The target was a DUF3012 domain-containing protein from Crocinitomicaceae.

Target sequence: MKKVILIAAVSMLALASCKKDYTCECTIDSEVYTYELKDVKKSDAKDACDAVGASWILAGGSCDFN

Starting antibody Fv, numbered sequentially along each chain: VH: EVQLVESGGGLVQPGGSLRLSCEASEITLSDYNLNWVRQAPGKGLEWVSIINVDGLTSYADSVKGRFTISRDNSKNTMYLQMNSLRAEDTAVYYCARYRGRVGFDFWGQGTLVTVSS VL: QSVLTQPPSVSAAPGQKVTISCSGSSSNSGLIFVSWYQQLPGTAPKLLIYDTKRYSSGIPDRFSGSKSGTSATLGITGLQTGDEADYYCGTFDFVNPRTVFGGGTKLTVL

Co-folded model of the target and the binder:
Amino acid sequence: MKKVILIAAVSMLALASCKKDYTCECTIDSEVYTYELKDVKKSDAKDACDAVGASWILAGGSCDFN
Amino acid sequence: EVQLVESGGGLVQPGGSLRLSCEASEITLSDYNLNWVRQAPGKGLEWVSIINVDGLTSYADSVKGRFTISRDNSKNTMYLQMNSLRAEDTAVYYCARYRGRVGFDFWGQGTLVTVSS
Amino acid sequence: QSVLTQPPSVSAAPGQKVTISCSGSSSNSGLIFVSWYQQLPGTAPKLLIYDTKRYSSGIPDRFSGSKSGTSATLGITGLQTGDEADYYCGTFDFVNPRTVFGGGTKLTVL
Repeated sequence: MKKVILIAAVSMLALASCKKDYTCECTIDSEVYTYELKDVKKSDAKDACDAVGASWILAGGSCDFN
Repeated sequence: EVQLVESGGGLVQPGGSLRLSCEASEITLSDYNLNWVRQAPGKGLEWVSIINVDGLTSYADSVKGRFTISRDNSKNTMYLQMNSLRAEDTAVYYCARYRGRVGFDFWGQGTLVTVSS
Repeated sequence: QSVLTQPPSVSAAPGQKVTISCSGSSSNSGLIFVSWYQQLPGTAPKLLIYDTKRYSSGIPDRFSGSKSGTSATLGITGLQTGDEADYYCGTFDFVNPRTVFGGGTKLTVL
């Protein structure tokens, strides 16, 4: 089962020429939740996914950056 | 039946210390995320601390540096070491099991900590 | 400023229905997980609802939950005097890892 979580874009400012959409897929109890990281630099998106991933690990889940 | 039983509460002066215990029966505590949640008299629920299955911990800002959560798997018991106690730490302390996306599905009956001169 | 806002109290007569709202205040987080707890006077909290589902068949079907965006609602129909309790919503904050509870809602059945 997959639930898409619509979360506001990462609050960091992004420059248009380096920006794309990325996803951070987090899983707990066999359910998948997706953070959509819209119109941001890859490095900022990965940093956000790593940070939220640490929180998901504490809660018993995990996250994968795509 | 699964039971979580807290103990170790009592009356303590400001600046003092207490250690709370939470002993489980019919579940193995090391399989679950374990938490302390407190409730000051007449007030709402306040999360205090978590220890997850991997031993990772997190604390509420109000208790960081003063409280330490731990677990002894051989005794199937979770602990909360509370140092430098303040009047605002006065509360009933519950231990509770957190499950994934479900939340706190088992709670102990609580142990009262009173911090007063 | 991540808080969960609940009305401080609600009341209704036996047999009626009430809803209790729970609103997140953070602009960058929804209620990814939401759960509802009943605390009868003098007792520990008890899990009623996780997300939109009753925790177990032991929870009367008069209790229901819904969730939309940053808001969640606990519904109770066919109110009974035994439903007088404090009700809390809770969620996990994945940005600042911690559990957050609402301030609680006291239900009075008149």

All structures and binding effects described here were computed, and none was measured.

The first candidate changed heavy-chain tyrosine 98 to phenylalanine and arginine 101 to lysine, both in CDR-H3. It was predicted to bind the target better. Tyr98 had made no steady contact, whereas Phe98, without the hydroxyl, lay against target Ala59. Lys101 kept the salt bridge to target Glu31 and traded a backbone hydrogen bond to target Asp29 for packing against it. Light-chain Phe33 also reached Glu31. Neither mutation could be credited alone, and both were carried forward as the new parent.

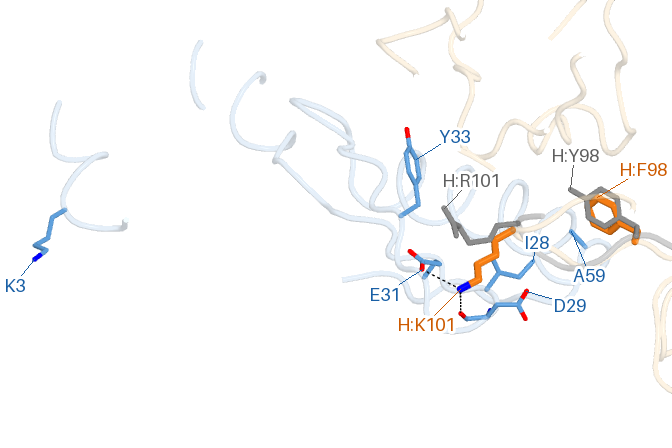
Heavy-chain tyrosine 98 to phenylalanine and arginine 101 to lysine near target Asp29, Glu31 and Ala59, with old side chains gray, new ones orange and target residues blue. Only one of the repeated predictions is pictured each time, with dashes for its possible hydrogen bonds; the text goes by what most predictions agree on, which may be fewer bonds.

Light-chain proline 97, in CDR-L3, was changed to alanine. Predicted affinity went up. Proline had rested against the target's helical Ser55 and Leu58, which alanine only grazed. Elsewhere, heavy-chain residue 101 recovered its backbone hydrogen bond to target Asp29, while target Lys3 formed a salt bridge with light-chain Asp51 but also neared the like-charged light-chain Lys67. Removing the rigid ring may have let the binder settle differently. This candidate became the parent.

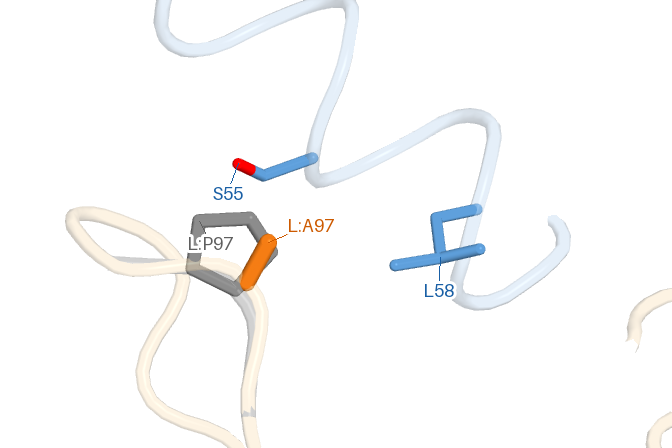
Light-chain proline 97 to alanine beside target Ser55 and Leu58, with the old binder laid onto the new pose.

Heavy-chain aspartate 54, in CDR-H2, was changed to serine. Compared with the parent, the candidate showed essentially no change in predicted affinity. Neither side chain steadily touched the target, so the charge apparently mattered little. The light-chain contacts with target Lys3 vanished without evident cost. The parent was retained.

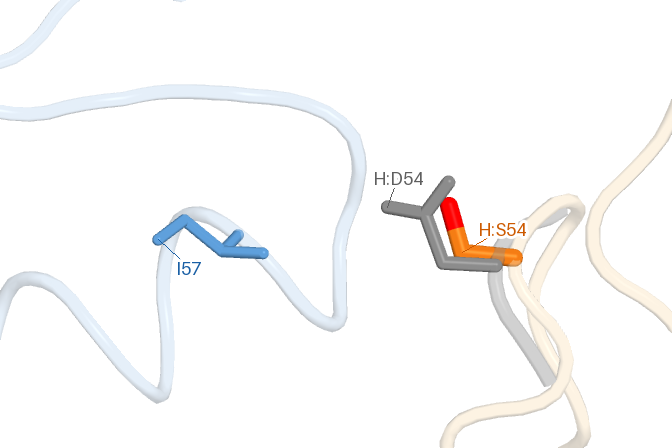
Heavy-chain aspartate 54 to serine, shown with target Ile57.

The next candidate combined heavy-chain leucine 56 to phenylalanine, in CDR-H2, with light-chain phenylalanine 94 to tyrosine, in CDR-L3. It was predicted to bind far worse. Phe56 leaned on target Ile57, which leucine had only brushed. Tyr94 preserved the backbone hydrogen bond to target Ser55 and the packing against Ser55, Trp56 and Ala59. The target Lys3 contacts disappeared, but that had been harmless before, so the contacts did not explain the drop. Both mutations were discarded.

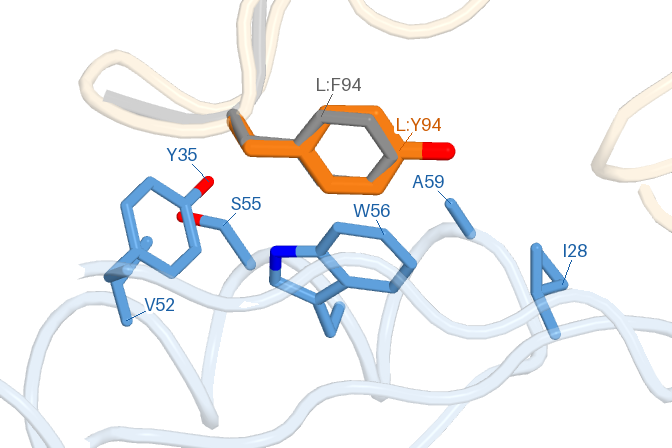
Light-chain phenylalanine 94 to tyrosine among target Ser55, Trp56 and Ala59.

Light-chain asparagine 28 to histidine, in CDR-L1, was paired with light-chain phenylalanine 94 to methionine. Predicted affinity fell sharply. Position 28 had no steady contact either way. Met94 kept the backbone hydrogen bond and still met target Trp56 and Ala59, but stopped packing against target Ser55, which light-chain Ala97 now touched. Heavy-chain Asn52 lost a hydrogen bond to the target Leu58 backbone. A flexible side chain may have covered the helix less well than a flat ring, although it was not tested alone. The parent stayed.

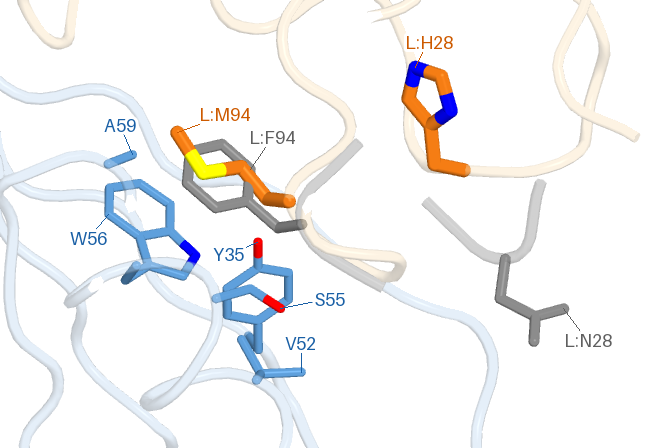
Light-chain phenylalanine 94 to methionine and asparagine 28 to histidine, shown with target Ser55, Trp56 and Ala59.

Light-chain phenylalanine 94 to tyrosine was then tried by itself. Relative to the parent, it showed a loss of predicted affinity. Its contacts with target Ser55, Trp56 and Ala59 matched those of phenylalanine, and only the Lys3 contacts went missing. The hydroxyl may have been costly to fit against this largely nonpolar patch. The loss was smaller than in the earlier pair, hinting that heavy-chain Phe56 had added to it. The mutation was dropped.

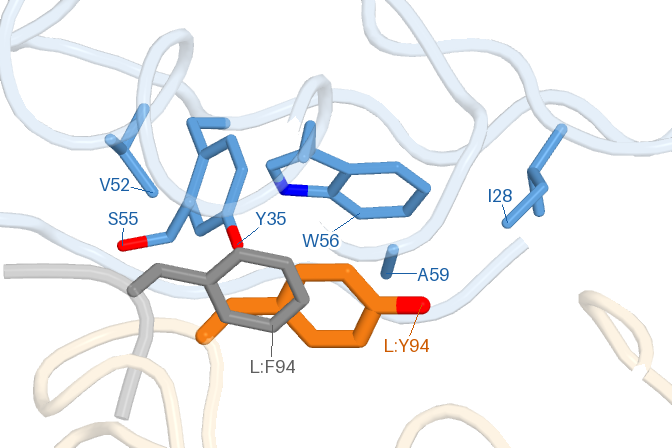
Light-chain phenylalanine 94 to tyrosine, with target Tyr35, Val52, Ser55, Trp56 and Ala59.

Another candidate changed light-chain phenylalanine 92, also in CDR-L3, to isoleucine. Binding was predicted to be far worse. Phe92 had covered target Ser55 and Ala59, but the mutant could not be placed reliably, leaving its contacts unknown. Hydrophobicity alone was apparently insufficient, perhaps because a branched side chain could not reproduce the ring's reach and flat face. Phe92 was kept.

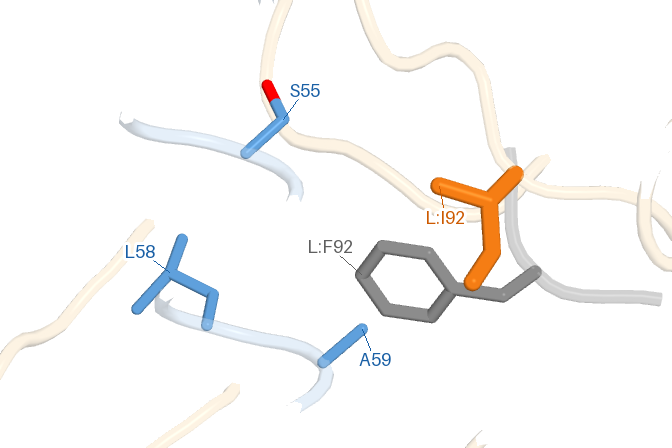
Light-chain phenylalanine 92 to isoleucine near target Ser55, Leu58 and Ala59.

Heavy-chain isoleucine 50 to tyrosine, in CDR-H2, came with light-chain phenylalanine 94 to valine. Predicted affinity dropped steeply. In the parent, Ile50 met target Leu58 and Phe94 spanned target Ser55, Trp56 and Ala59, but no trustworthy arrangement emerged for the mutant. Tyrosine might have crowded Leu58, or valine might have left the helix uncovered. Neither was carried forward.

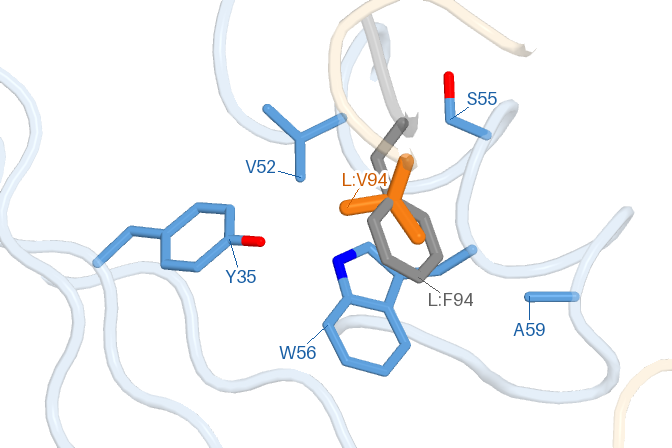
Light-chain phenylalanine 94 to valine near target Ser55, Trp56 and Ala59.

In CDR-H3, heavy-chain phenylalanine 98 was changed to histidine and lysine 101 to isoleucine. Against the parent, predicted affinity was about the same. His98 lost the contact with target Ala59. Ile101 gave up the salt bridge to target Glu31, but kept the backbone hydrogen bond to target Asp29, still touched both residues and added target Ile28. The light-chain salt bridge to target Lys3 also lapsed. New nonpolar contact may have offset these losses, suggesting that a positive charge at 101 was not essential. The parent stood.

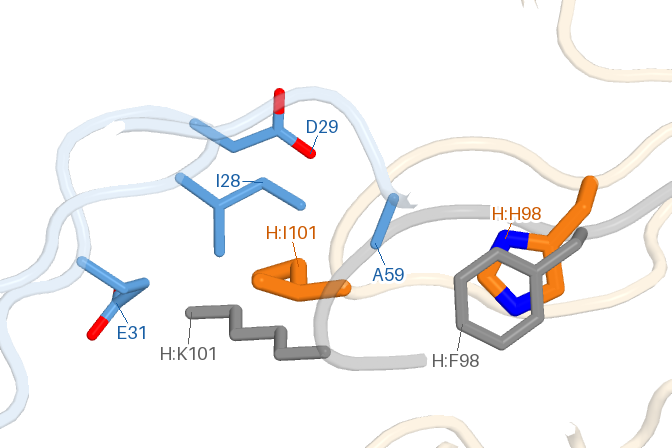
Heavy-chain phenylalanine 98 to histidine and lysine 101 to isoleucine, with target Ile28, Asp29, Glu31 and Ala59.

Heavy-chain asparagine 33, in CDR-H1, was changed to isoleucine. This variant was predicted to bind better. Asparagine had hydrogen-bonded to the backbone of target Leu58 and Ala59, whereas isoleucine nestled against Ala59. Hydrogen bonds must repay the cost of displacing water, so nonpolar contact plausibly served this end of the helix better. The target Lys3 contacts were again lost. This candidate became the parent.

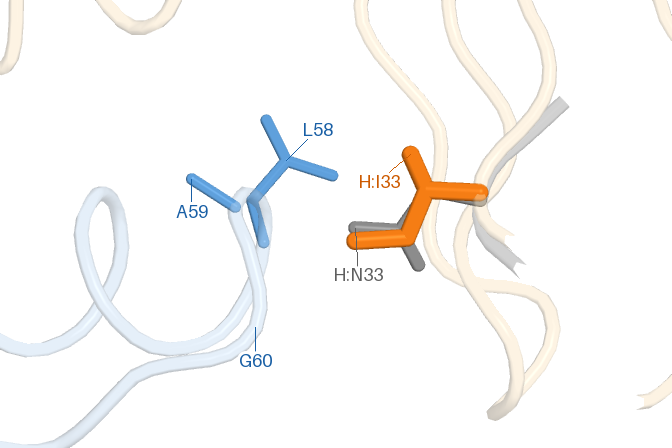
Heavy-chain asparagine 33 to isoleucine beside target Leu58, Ala59 and Gly60.

Heavy-chain threonine 57 to phenylalanine, in CDR-H2, was combined with glycine 100 to tyrosine, in CDR-H3. Predicted affinity went far down. Residue 57 only skimmed target Leu58 in either form. Gly100 had lightly touched target Ile28, Asp29 and Ala59, while Tyr100 pressed against Ile28 and hydrogen-bonded to target Tyr33. Light-chain Val95 and Ala97 gained backbone hydrogen bonds to target Ser55. However, heavy-chain Ile50 left Leu58, Phe98 left Ala59, and Lys101 lost its hydrogen bond to Asp29. The added bulk may have shifted the binder off its established contacts. The pair was rejected.

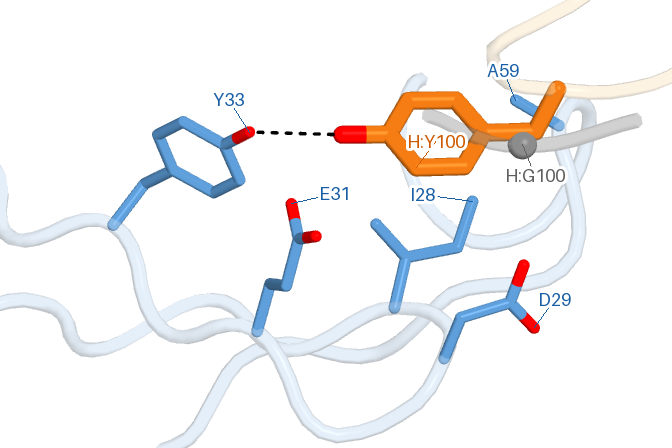
Heavy-chain glycine 100 to tyrosine among target Ile28, Asp29, Tyr33 and Ala59.

Within CDR-H2, heavy-chain valine 53 became threonine and leucine 56 became aspartate. The candidate showed little change from the parent in predicted affinity. Position 53 had no steady contact, and Asp56, like leucine, only brushed target Ile57 and Leu58, probably leaving its charge in water. Light-chain Phe94 slipped off target Ala59 without apparent cost. The parent was unchanged.

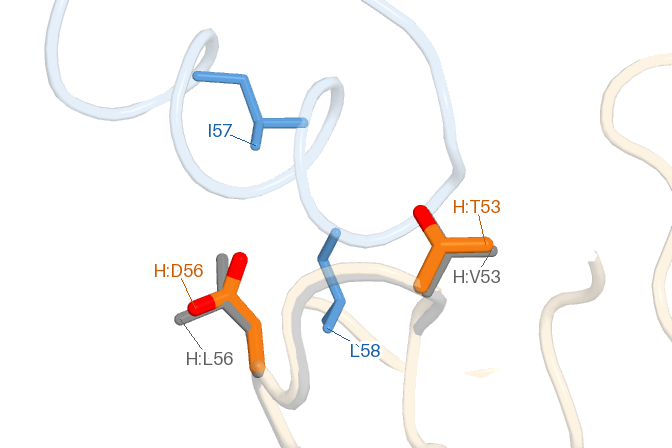
Heavy-chain valine 53 to threonine and leucine 56 to aspartate, with target Ile57 and Leu58.

Heavy-chain leucine 56 to aspartate was also paired with serine 58 to alanine in the same loop. Binding was predicted to be about the same. Before and after, residue 56 grazed target Ile57 and Leu58, and residue 58 grazed Leu58. Both seemed too peripheral for polarity to matter, and neither mutation was kept.

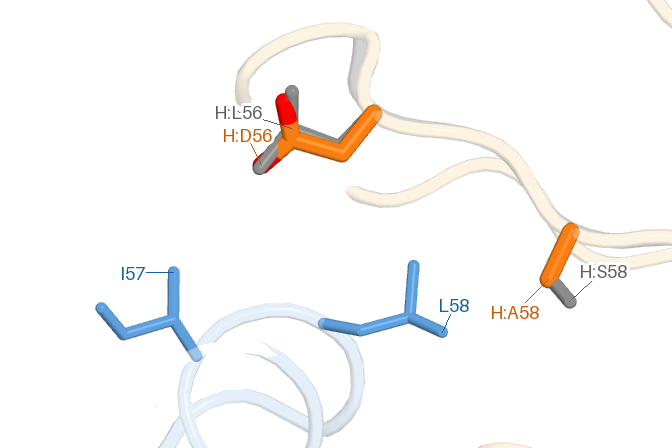
Heavy-chain leucine 56 to aspartate and serine 58 to alanine near target Ile57 and Leu58.

Heavy-chain serine 58 to alanine was tested alone. Predicted affinity stayed roughly flat. Both side chains made only glancing contact with target Leu58, suggesting that the hydroxyl contributed little. The parent remained.

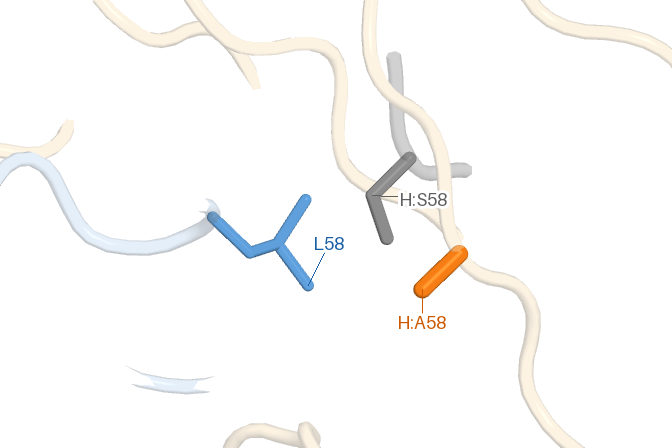
Heavy-chain serine 58 to alanine beside target Leu58.

Heavy-chain valine 53 to threonine was joined with serine 58 to alanine. Compared with the parent, predicted affinity hardly moved. Residue 53 still lacked steady contact and residue 58 still skimmed target Leu58, consistent with a tolerant rim. Neither mutation was adopted.

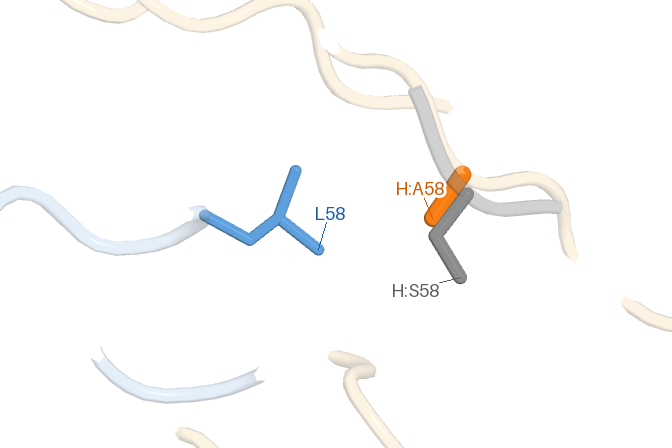
Heavy-chain serine 58 to alanine, shown with target Leu58.

The best design overall carried heavy-chain Ile33, Phe98 and Lys101 with light-chain Ala97. It had a confidently modelled interface and was predicted to bind far better than the starting antibody.

Final sequence: VH: EVQLVESGGGLVQPGGSLRLSCEASEITLSDYILNWVRQAPGKGLEWVSIINVDGLTSYADSVKGRFTISRDNSKNTMYLQMNSLRAEDTAVYYCARFRGKVGFDFWGQGTLVTVSS VL: QSVLTQPPSVSAAPGQKVTISCSGSSSNSGLIFVSWYQQLPGTAPKLLIYDTKRYSSGIPDRFSGSKSGTSATLGITGLQTGDEADYYCGTFDFVNARTVFGGGTKLTVL

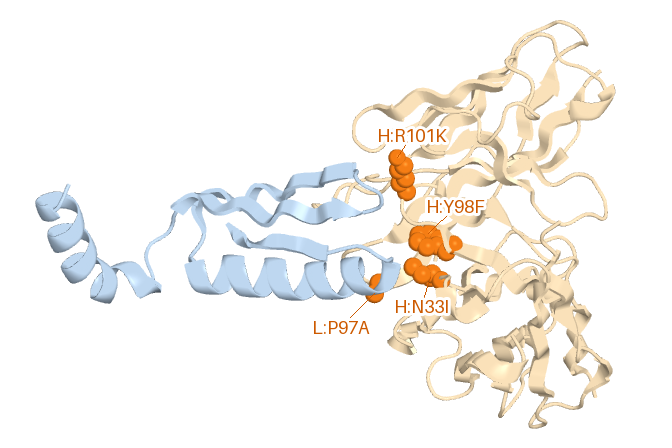
The final complex, with the target pale blue, the binder pale orange and side chains that differ from the start as orange spheres.

The predictions favored nonpolar coverage of the target helix from Ser55 to Ala59. That meant phenylalanines at light-chain 92 and 94, with the backbone of 94 bonded to Ser55, and heavy-chain Ile33 and Phe98 against Ala59. Heavy-chain Ile50 and Asn52 met Leu58, and Asn52 also bonded to the Ile57 backbone. Light-chain Ile32 and Phe33 flanked target Trp56, and alanine was preferred to proline at light-chain 97. Heavy-chain 101 held target Asp29 and Glu31 with lysine, though isoleucine was tolerated alongside His98.

The predictions disfavored replacing either CDR-L3 phenylalanine, even with tyrosine at 94. New aromatic bulk at heavy-chain 50, 56, 57 or 100 also fared poorly, though each was tested only in a pair. Small or polar substitutions at heavy-chain 53, 54, 56 and 58 offered little, and the salt bridge to target Lys3 appeared dispensable.